Q: The target is a bacterial thioredoxin-like fold domain-containing protein, with this sequence: MSKVKVEFINTCSCCEEYGRIIRSVASGHGDKVEVKIYIAGKDFDYLKKYGPVTRGTMIINGEKRLDTLSREIIEKAVTDALARSGD
The starting binder is this nanobody: QVQLQESGGGLVQAGGSLRLSCAASGRTFSILMMGWFRQAPGKEREFVAAINWSGGSTNYADSVKGRFTISRDNAKNTVYLQMNSLKPEDTAVYYCAALARVSSSGLAAYWGQGTQVTVSS

Co-folded model of the target and the binder:
């Protein structure tokens, strides 16, 4: 059984709330969703895959990349990814 | 605006060493991180190494760990890449990159023009 992996690259204090929203949404799905948060300028493990990132960016399963975020967008992206993992 | 100038590239035999430098100029305060990427002909640009500007912590691509060392001189706004035990697979254009805070909510990425490293067998 594969988990949905959600990564978030936090680029400023103004996008910290999206990290909290992502964790909240993920917790509603138990162990089916795992979350990793990076802080741009401190963490650079993500550079291998994504290069430099200048906006708060959510990445799903290493592929789908979203840099315009809201609670509704985050919820939909996670549920869509979970639906696909059932395939 | 930040400008990045690489130097130190060239032709070297396999097993040899080179040291790359990249100096940042212009408005250089608020640099968060500097690093190196490389691009071989016909391939995508790949990460090589990065250094956190204030704390000095480092990260390396698996393919260069143990052979390459990144370091910095904050006073000169300069990052270095010491490349030892070079292989033909290391042949690429090497690009310096910097991530800088440009406003309270804004980051920008800057790139150098690249320096050629050619490793002959």
């Amino acid at each position: 059984m594969s988990k949905v992996k959600v990564e978030f690259i936090n680029t400023c204090s103004c996008c910290e709330e999206y990290g909290r929203i992502i964790r909240s949404v993920a917790s509603g799905h138990g162990d089916k969703v795992e979350v990793k948060i990076y802080i741009a300028g401190k963490d650079f493990d993500y550079l291998k895959k994504y290069g430099p990132v200048t906006r708060g960016t959510m990445i799903i399963n290493g592929e789908k990349r979203l840099d315009t975020l809201s609670r509704e967008i985050i919820e939909k992206a996670v549920t869509d990814a979970l639906a696909r993992s059932g395939d | 605006q930040v400008q990045l100038q690489e130097s130190g590239g060239g032709l070297v035999q396999a097993g040899g060493s080179l040291r790359l430098s990249c100096a940042a100029s212009g408005r250089t305060f608020s640099i968060l991180m500097m690093g190196w990427f490389r691009q071989a002909p016909g391939k995508e640009r790949e990460f090589v190494a990065a250094i956190n500007w204030s704390g000095g912590s480092t990260n390396y691509a698996d393919s260069v760990k143990g052979r390459f060392t990144i370091s910095r001189d904050n006073a000169k706004n300069t990052v270095y890449l010491q490349m030892n035990s070079l292989k033909p697979e290391d042949t690429a254009v090497y690009y310096c990159a910097a991530l800088a805070r440009v406003s309270s909510s804004g980051l920008a990425a800057y790139w150098g023009q690249g320096t050629q490293v050619t490793v002959s067998s």
How does it sit on the target?

A: Every structure and outcome here is a computational estimate, and none has been measured. Numbering runs sequentially along each chain, without an antibody scheme. The binder's Met33, Ala50, Asn52 and Asn59 surround target Phe44, while Leu32 lies against target Gly41. In CDR3, Leu107 rests on target Thr11 and Thr54. The framework takes part too: Phe37 and Trp111 meet target Pro52, Phe47 covers target Leu47 and Lys48, and Asp62 forms a salt bridge with that lysine.

Q: With the start as the running best, what do the swaps T58L and L107F do?

A: Predicted binding is much weaker, and the mutant has no reliable pose. The binder's Thr58 only grazes target Phe44, whereas Leu107 sits against target Thr11 and Thr54. A rigid aromatic ring may fit poorly there, but without a pose the cause stays uncertain.

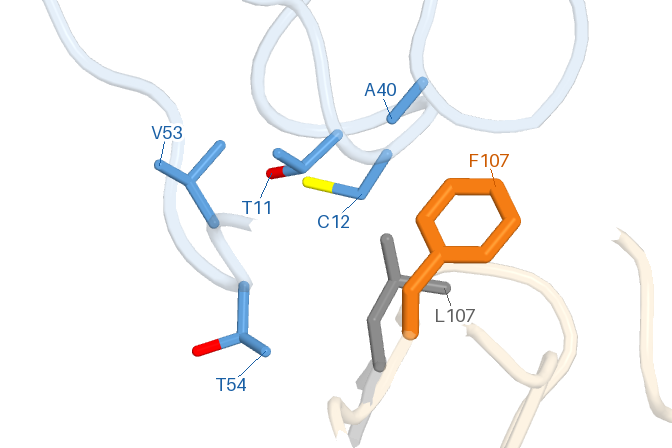
L107F near target Thr11, Ala40 and Thr54, with the old side chain in gray, the new one in orange and target residues in blue. Here and below, any dashes link polar atoms that lie close in one sampled model; the discussion ignores those that don't recur across predictions.

Q: What about S57R with A109V?

A: Predicted binding is about the same, so the start stays. In CDR2, Arg57 skims target Phe44 as serine does, and in CDR3, Val109 repeats alanine's contact with target Pro52. The binder's Asn52 loses its hydrogen bond to the backbone of target Gly41.

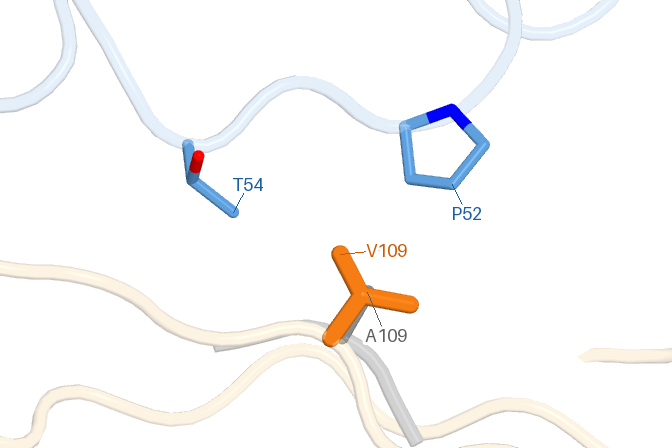
A109V beside target Pro52 and Thr54.

Q: And if A109V is paired with S105R?

A: There is little change in predicted binding, and neither swap is kept. Arg105 in CDR3 reaches target Cys14, which serine only brushes. Val109 still meets target Pro52, and the binder's Asn52 again loses its hydrogen bond.

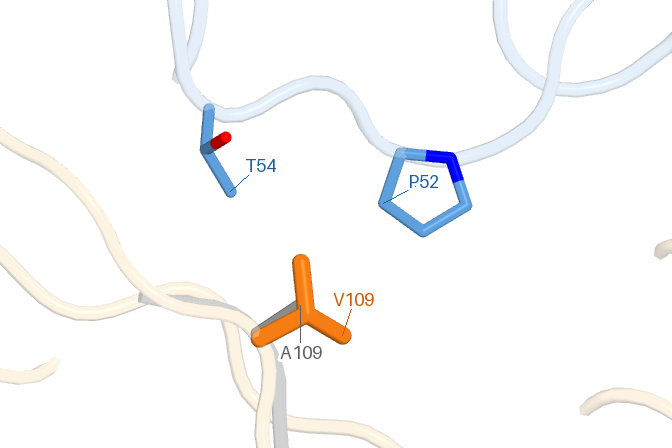
A109V with target Pro52 and Thr54.

Q: How does the mutant with N59G and S104R fare?

A: Predicted binding is stronger, making this the running best. Gly59 gives up asparagine's packing on target Phe44 and its hydrogen bond to target Asp45, while Arg104 in CDR3 only edges toward target Cys12 and Cys14. Elsewhere, the binder's Leu107 gains a backbone-to-backbone hydrogen bond with target Thr54, and Met33 replaces Leu32 against target Gly41. Removing a side chain may let the binder settle differently, though neither swap can be credited alone.

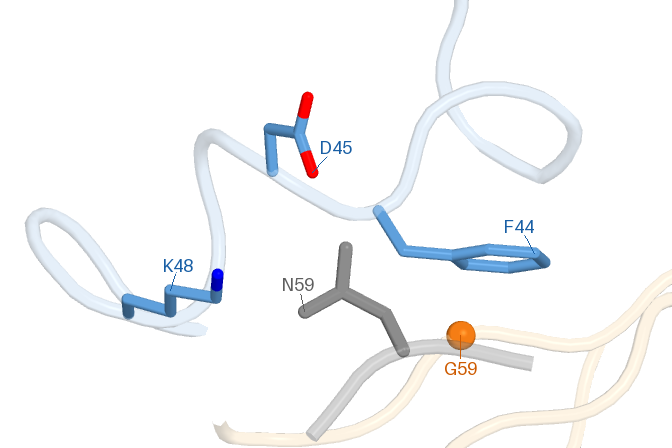
N59G near target Phe44, Asp45 and Lys48.

Q: What happens when A50D and R101K are added?

A: Predicted binding becomes far weaker, with no dependable pose, so both are dropped. The binder's Ala50 lies against target Phe44, where aspartate would probably bury a charge beside a nonpolar ring. Arg101 in CDR3 hydrogen-bonds to the backbone of target Thr11, and lysine's shorter side chain may not reproduce that bond.

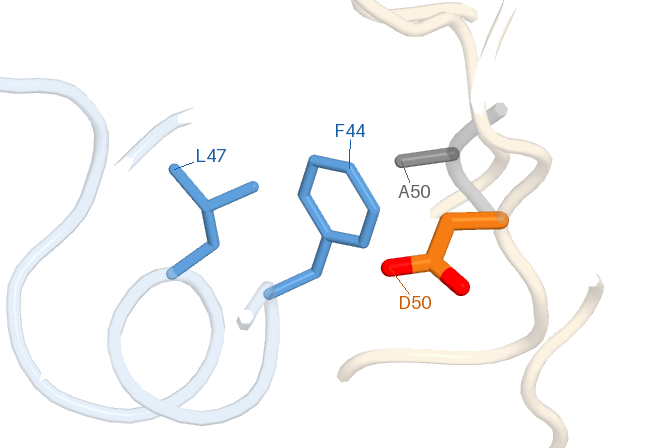
A50D next to target Phe44 and Leu47.

Q: What comes of N52W and T58K, both in CDR2?

A: This mutant is predicted to bind more weakly and is set aside. Trp52 trades asparagine's hydrogen bond to the backbone of target Gly41 for packing on that glycine and target Phe44. Lys58 stays peripheral, like threonine. The binder's Met33 loses target Gly41 and Arg101 loses its bond to target Thr11, suggesting that the added bulk disturbs other loops.

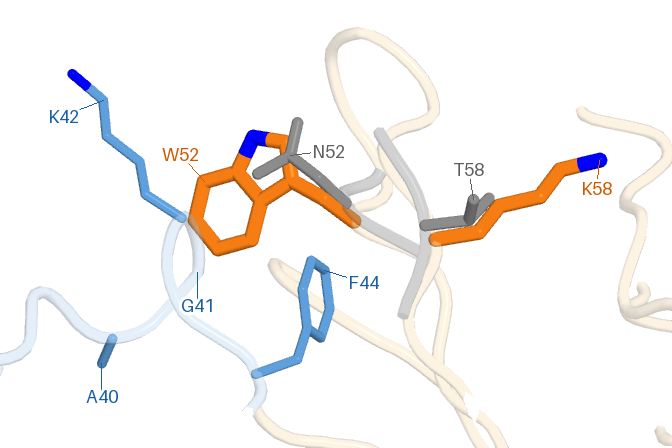
N52W and T58K near target Ala40, Gly41, Lys42 and Phe44.

Q: How do G59E and S105L compare with the running best?

A: Predicted binding is weaker, so neither carries forward. Glu59 fills the space beside target Phe44 and Asp45 and forms a salt bridge with target Lys48, while Leu105 makes firmer contact than serine with target Cys14. However, the binder's Leu107 loses its backbone bond with target Thr54. The local gains may come at the expense of how CDR3 sits.

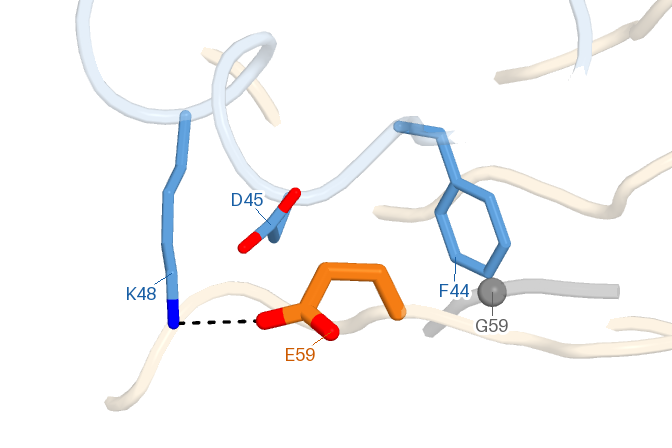
G59E among target Phe44, Asp45 and Lys48.

Q: And S57I together with G59D?

A: The prediction is much weaker binding, and the running best stands. Ile57, like serine, hardly reaches target Phe44. Asp59 pairs with target Lys48 but also sits near target Asp45, where like charges probably repel. The backbone bond between binder Leu107 and target Thr54 disappears again.

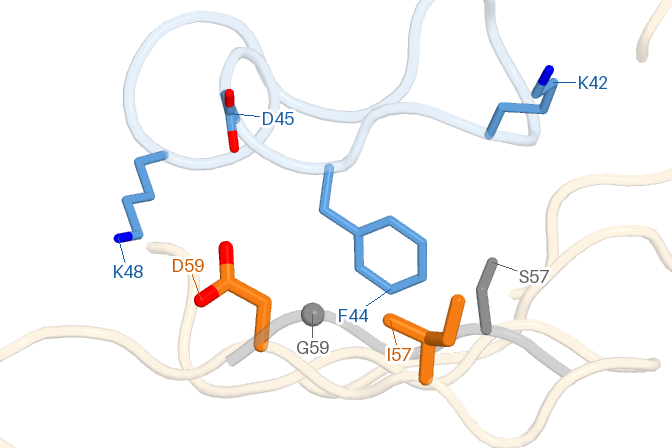
G59D and S57I with target Lys42, Phe44, Asp45 and Lys48.

Q: What do R101H and S105R do in CDR3?

A: They weaken predicted binding and are not kept. Arg105 gains contact with target Cys14 and a hydrogen bond to target Tyr18, but His101 lacks arginine's bond to the backbone of target Thr11. Since S105R appears in an earlier neutral mutant, the shorter histidine is the likelier cause.

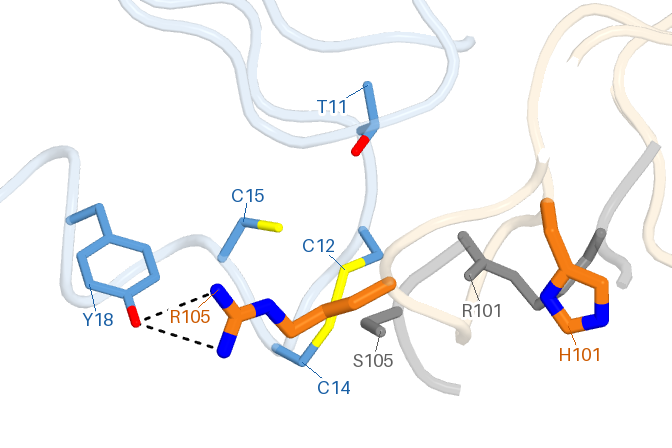
S105R and R101H near target Thr11, Cys12, Cys14 and Tyr18.

Q: What about G106K and A108D, on either side of the binder's Leu107?

A: Predicted binding hardly moves, and the running best stays. Both positions only brush target Thr54, before and after. The new charges probably remain in water, where they neither cost nor contribute much.

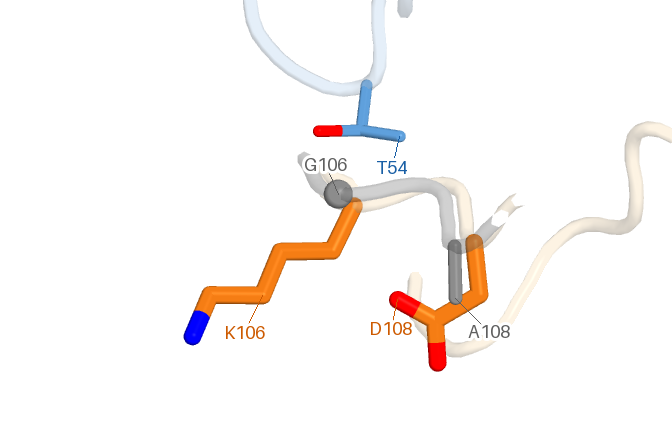
A108D and G106K beside target Thr54.

Q: How does L32I with N52G turn out?

A: Predicted binding grows stronger, and this mutant becomes the running best. In CDR1, Ile32 fits against target Ala40 and Gly41, where leucine only skims the glycine. Gly52 surrenders asparagine's hydrogen bond to that same target glycine. Better nonpolar packing and extra room in CDR2 may work together, but their shares cannot be separated.

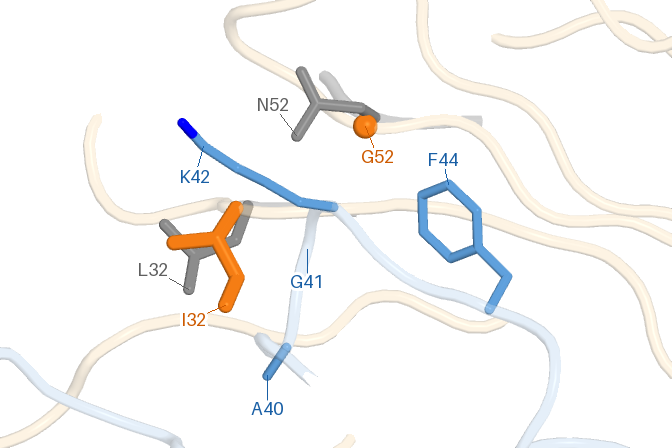
N52G and L32I near target Ala40, Gly41, Lys42 and Phe44.

Q: From there, what follows from G52I and R101T?

A: Far weaker binding is predicted, so both are discarded. Ile52 presses on target Gly41, Lys42 and Phe44, while the binder's Ile32 loses target Ala40 and Met33 loses target Phe44. As with tryptophan, bulk at 52 may displace useful neighbors. Thr101 also has no steady contact, where arginine engages target Thr11 and Cys12.

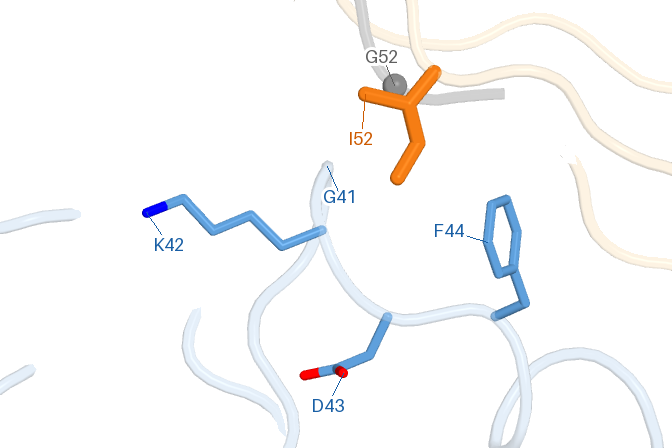
G52I with target Gly41, Lys42, Asp43 and Phe44.

Q: What is the effect of G55T with S105R?

A: Predicted binding is essentially unchanged, and neither is adopted. Thr55 in CDR2 just reaches target Gly41 and Lys42, which glycine does not. Arg105 lies along target Cys12 and Cys14 but lacks the backbone bond that Ser105 now makes to target Thr11, so gain and loss may cancel.

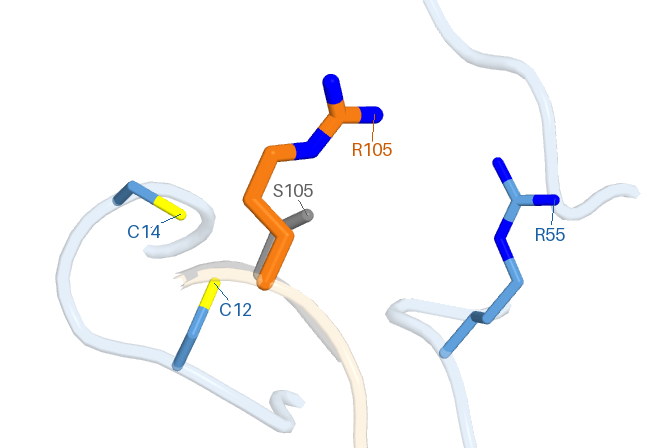
S105R near target Cys12, Cys14 and Arg55.

Q: And L107G with A108I?

A: Predicted binding is weaker, leaving the running best in place. Gly107 keeps the backbone bond with target Thr54 but has no side chain to cover that residue and target Thr11. Ile108, like alanine, stays at the margin. The binder's Leu99 gains contact with target Thr54, apparently without replacing what Leu107 supplies.

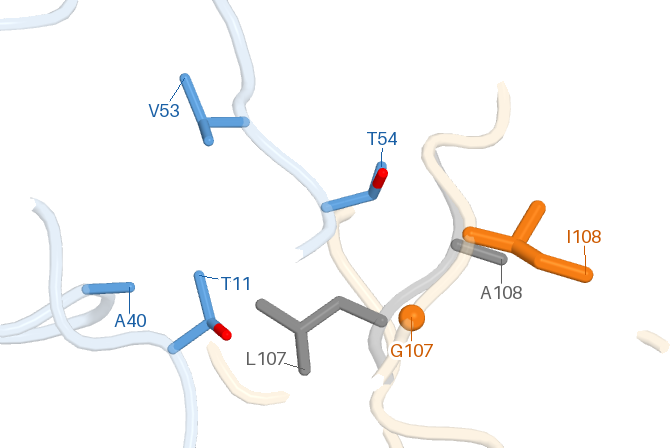
L107G and A108I near target Thr11, Ala40, Val53 and Thr54.

Q: What does combining L99Q and S105R give?

A: It gives stronger predicted binding and a new running best. Leu99 in CDR3 has only glancing contacts, whereas Gln99 rests on target Pro52 and hydrogen-bonds to the backbone of target Val53, which leucine's side chain cannot do. Arg105 retains serine's backbone bond to target Thr11, lies against target Cys12 and forms a salt bridge with target Glu17. Earlier mutants with S105R show no gain, so glutamine or the combination probably matters.

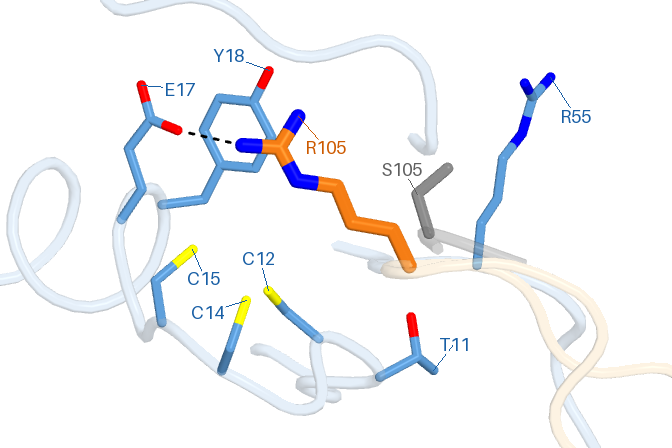
S105R with target Thr11, Cys12, Cys14, Glu17 and Tyr18.

Q: What happens next with R105Q and L107I?

A: Predicted binding turns much weaker, so both are rejected. Uncharged Gln105 loses the salt bridge to target Glu17 and the contacts with target Thr11 and Cys12. Ile107 still meets target Thr11 and Thr54 but loses its backbone bond with the latter, perhaps because branching near the backbone constrains the loop.

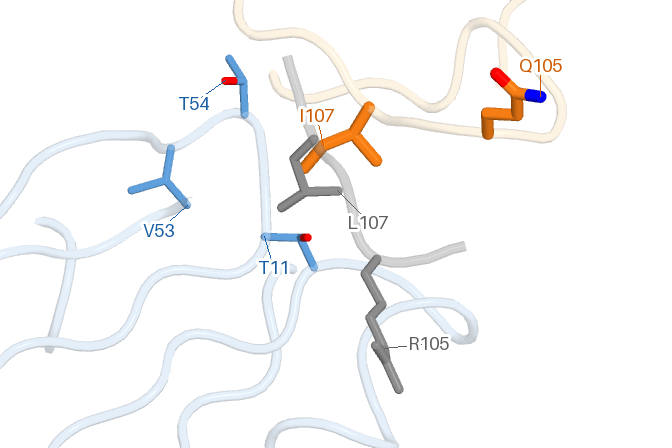
R105Q and L107I near target Thr11, Val53 and Thr54, with the old binder laid onto the new pose.

Q: How do S57R and A109V behave on this running best?

A: Predicted binding stays level, and they are not carried forward. Ser57 touches target Lys42 and Phe44, while Arg57 leaves the ring, hydrogen-bonds to that lysine's backbone and forms a salt bridge with target Asp43. Val109 meets target Pro52 more fully than alanine. The contacts do not explain why these additions bring no gain.

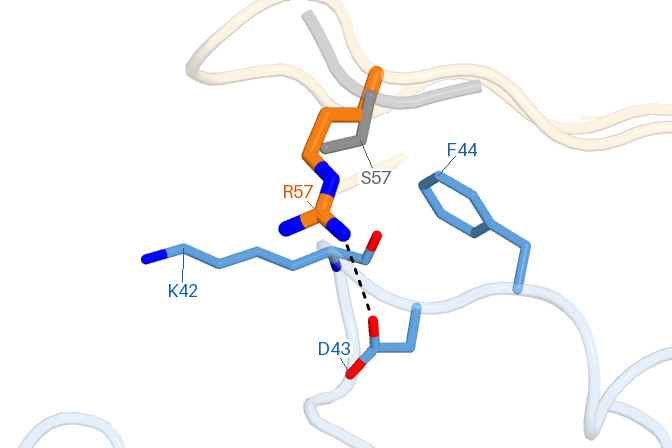
S57R beside target Lys42, Asp43 and Phe44.

Q: What about G59I with R101K?

A: This mutant has far weaker predicted binding and is dropped. Ile59 fills the gap by target Phe44, Asp45 and Lys48, but the binder's Ala50 loses that phenylalanine, which suggests crowding. Lys101 holds no steady contact, where arginine engages target Thr11 and Ser13, so positive charge alone seems insufficient there.

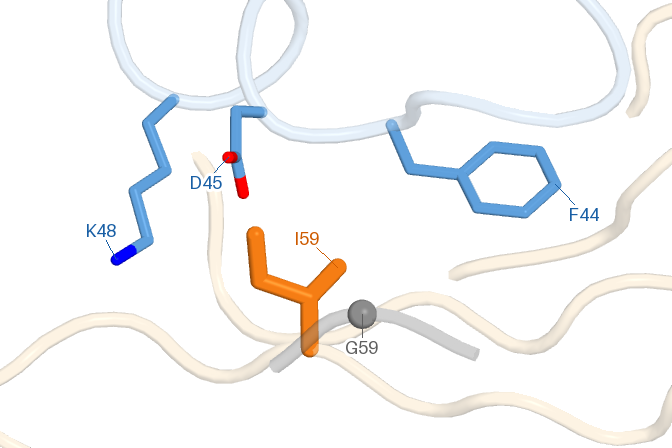
G59I among target Phe44, Asp45 and Lys48.

Q: And I32T with R104W?

A: Much weaker binding is predicted, and neither swap stays. The smaller, polar Thr32 loses isoleucine's contact with target Ala40. Trp104 still touches target Cys14 but lacks the backbone-to-backbone bond that Arg104 now makes with target Ser13. The binder's Arg105 also loses its bond to target Thr11, so both CDR1 and CDR3 appear to loosen.

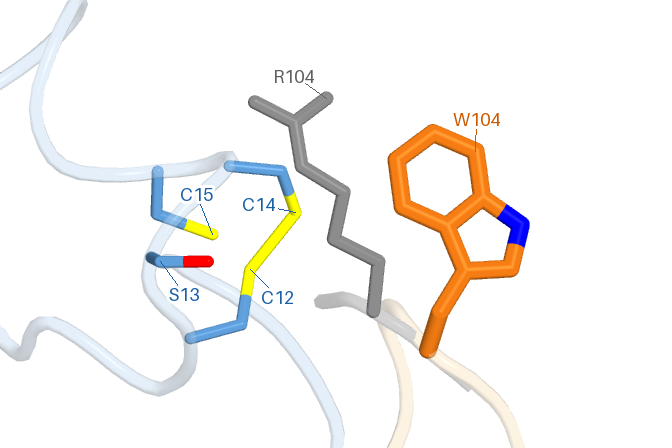
R104W near target Cys12, Ser13, Cys14 and Cys15.

Q: Which design is best overall?

A: It is the mutant carrying L32I, N52G, N59G, L99Q, S104R and S105R. Its predicted binding is much stronger than the start's, and its interface is modelled with confidence.
Its sequence is: QVQLQESGGGLVQAGGSLRLSCAASGRTFSIIMMGWFRQAPGKEREFVAAIGWSGGSTGYADSVKGRFTISRDNAKNTVYLQMNSLKPEDTAVYYCAAQARVSRRGLAAYWGQGTQVTVSS

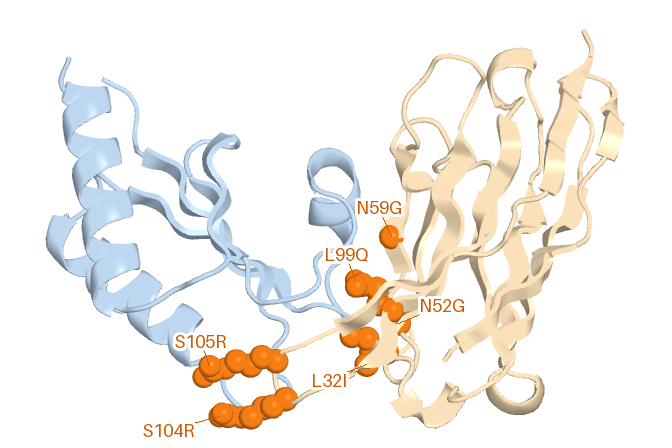
The whole final complex, with the target in pale blue, the binder in pale orange and side chains that differ from the start as orange spheres.

Q: What does this target want from a binder?

A: The predictions favor a CDR3 that hydrogen-bonds to the target's loop backbone. Arginines at binder positions 101, 104 and 105 follow the target from Thr11 to Cys14, with Arg105 also reaching target Glu17. Gln99 bonds to target Val53, and Leu107 combines nonpolar packing with a backbone bond to target Thr54.

Around target Ala40, Gly41 and Phe44, they favor nonpolar contact from binder Ile32, Met33 and Ala50, with glycines at 52 and 59 leaving room. In the framework, Phe37 and Trp111 cover target Pro52, Phe47 covers target Leu47 and Lys48, and Asp62 pairs with that lysine.

The changes to avoid appear to be bulk at binder position 52, bulk or negative charge at 59, charge at 50, and replacement of Arg101 or Leu107. Because swaps come in pairs, these preferences are inferences. Across the mutants, an added contact or salt bridge often brings no predicted gain, especially when a backbone hydrogen bond is lost elsewhere.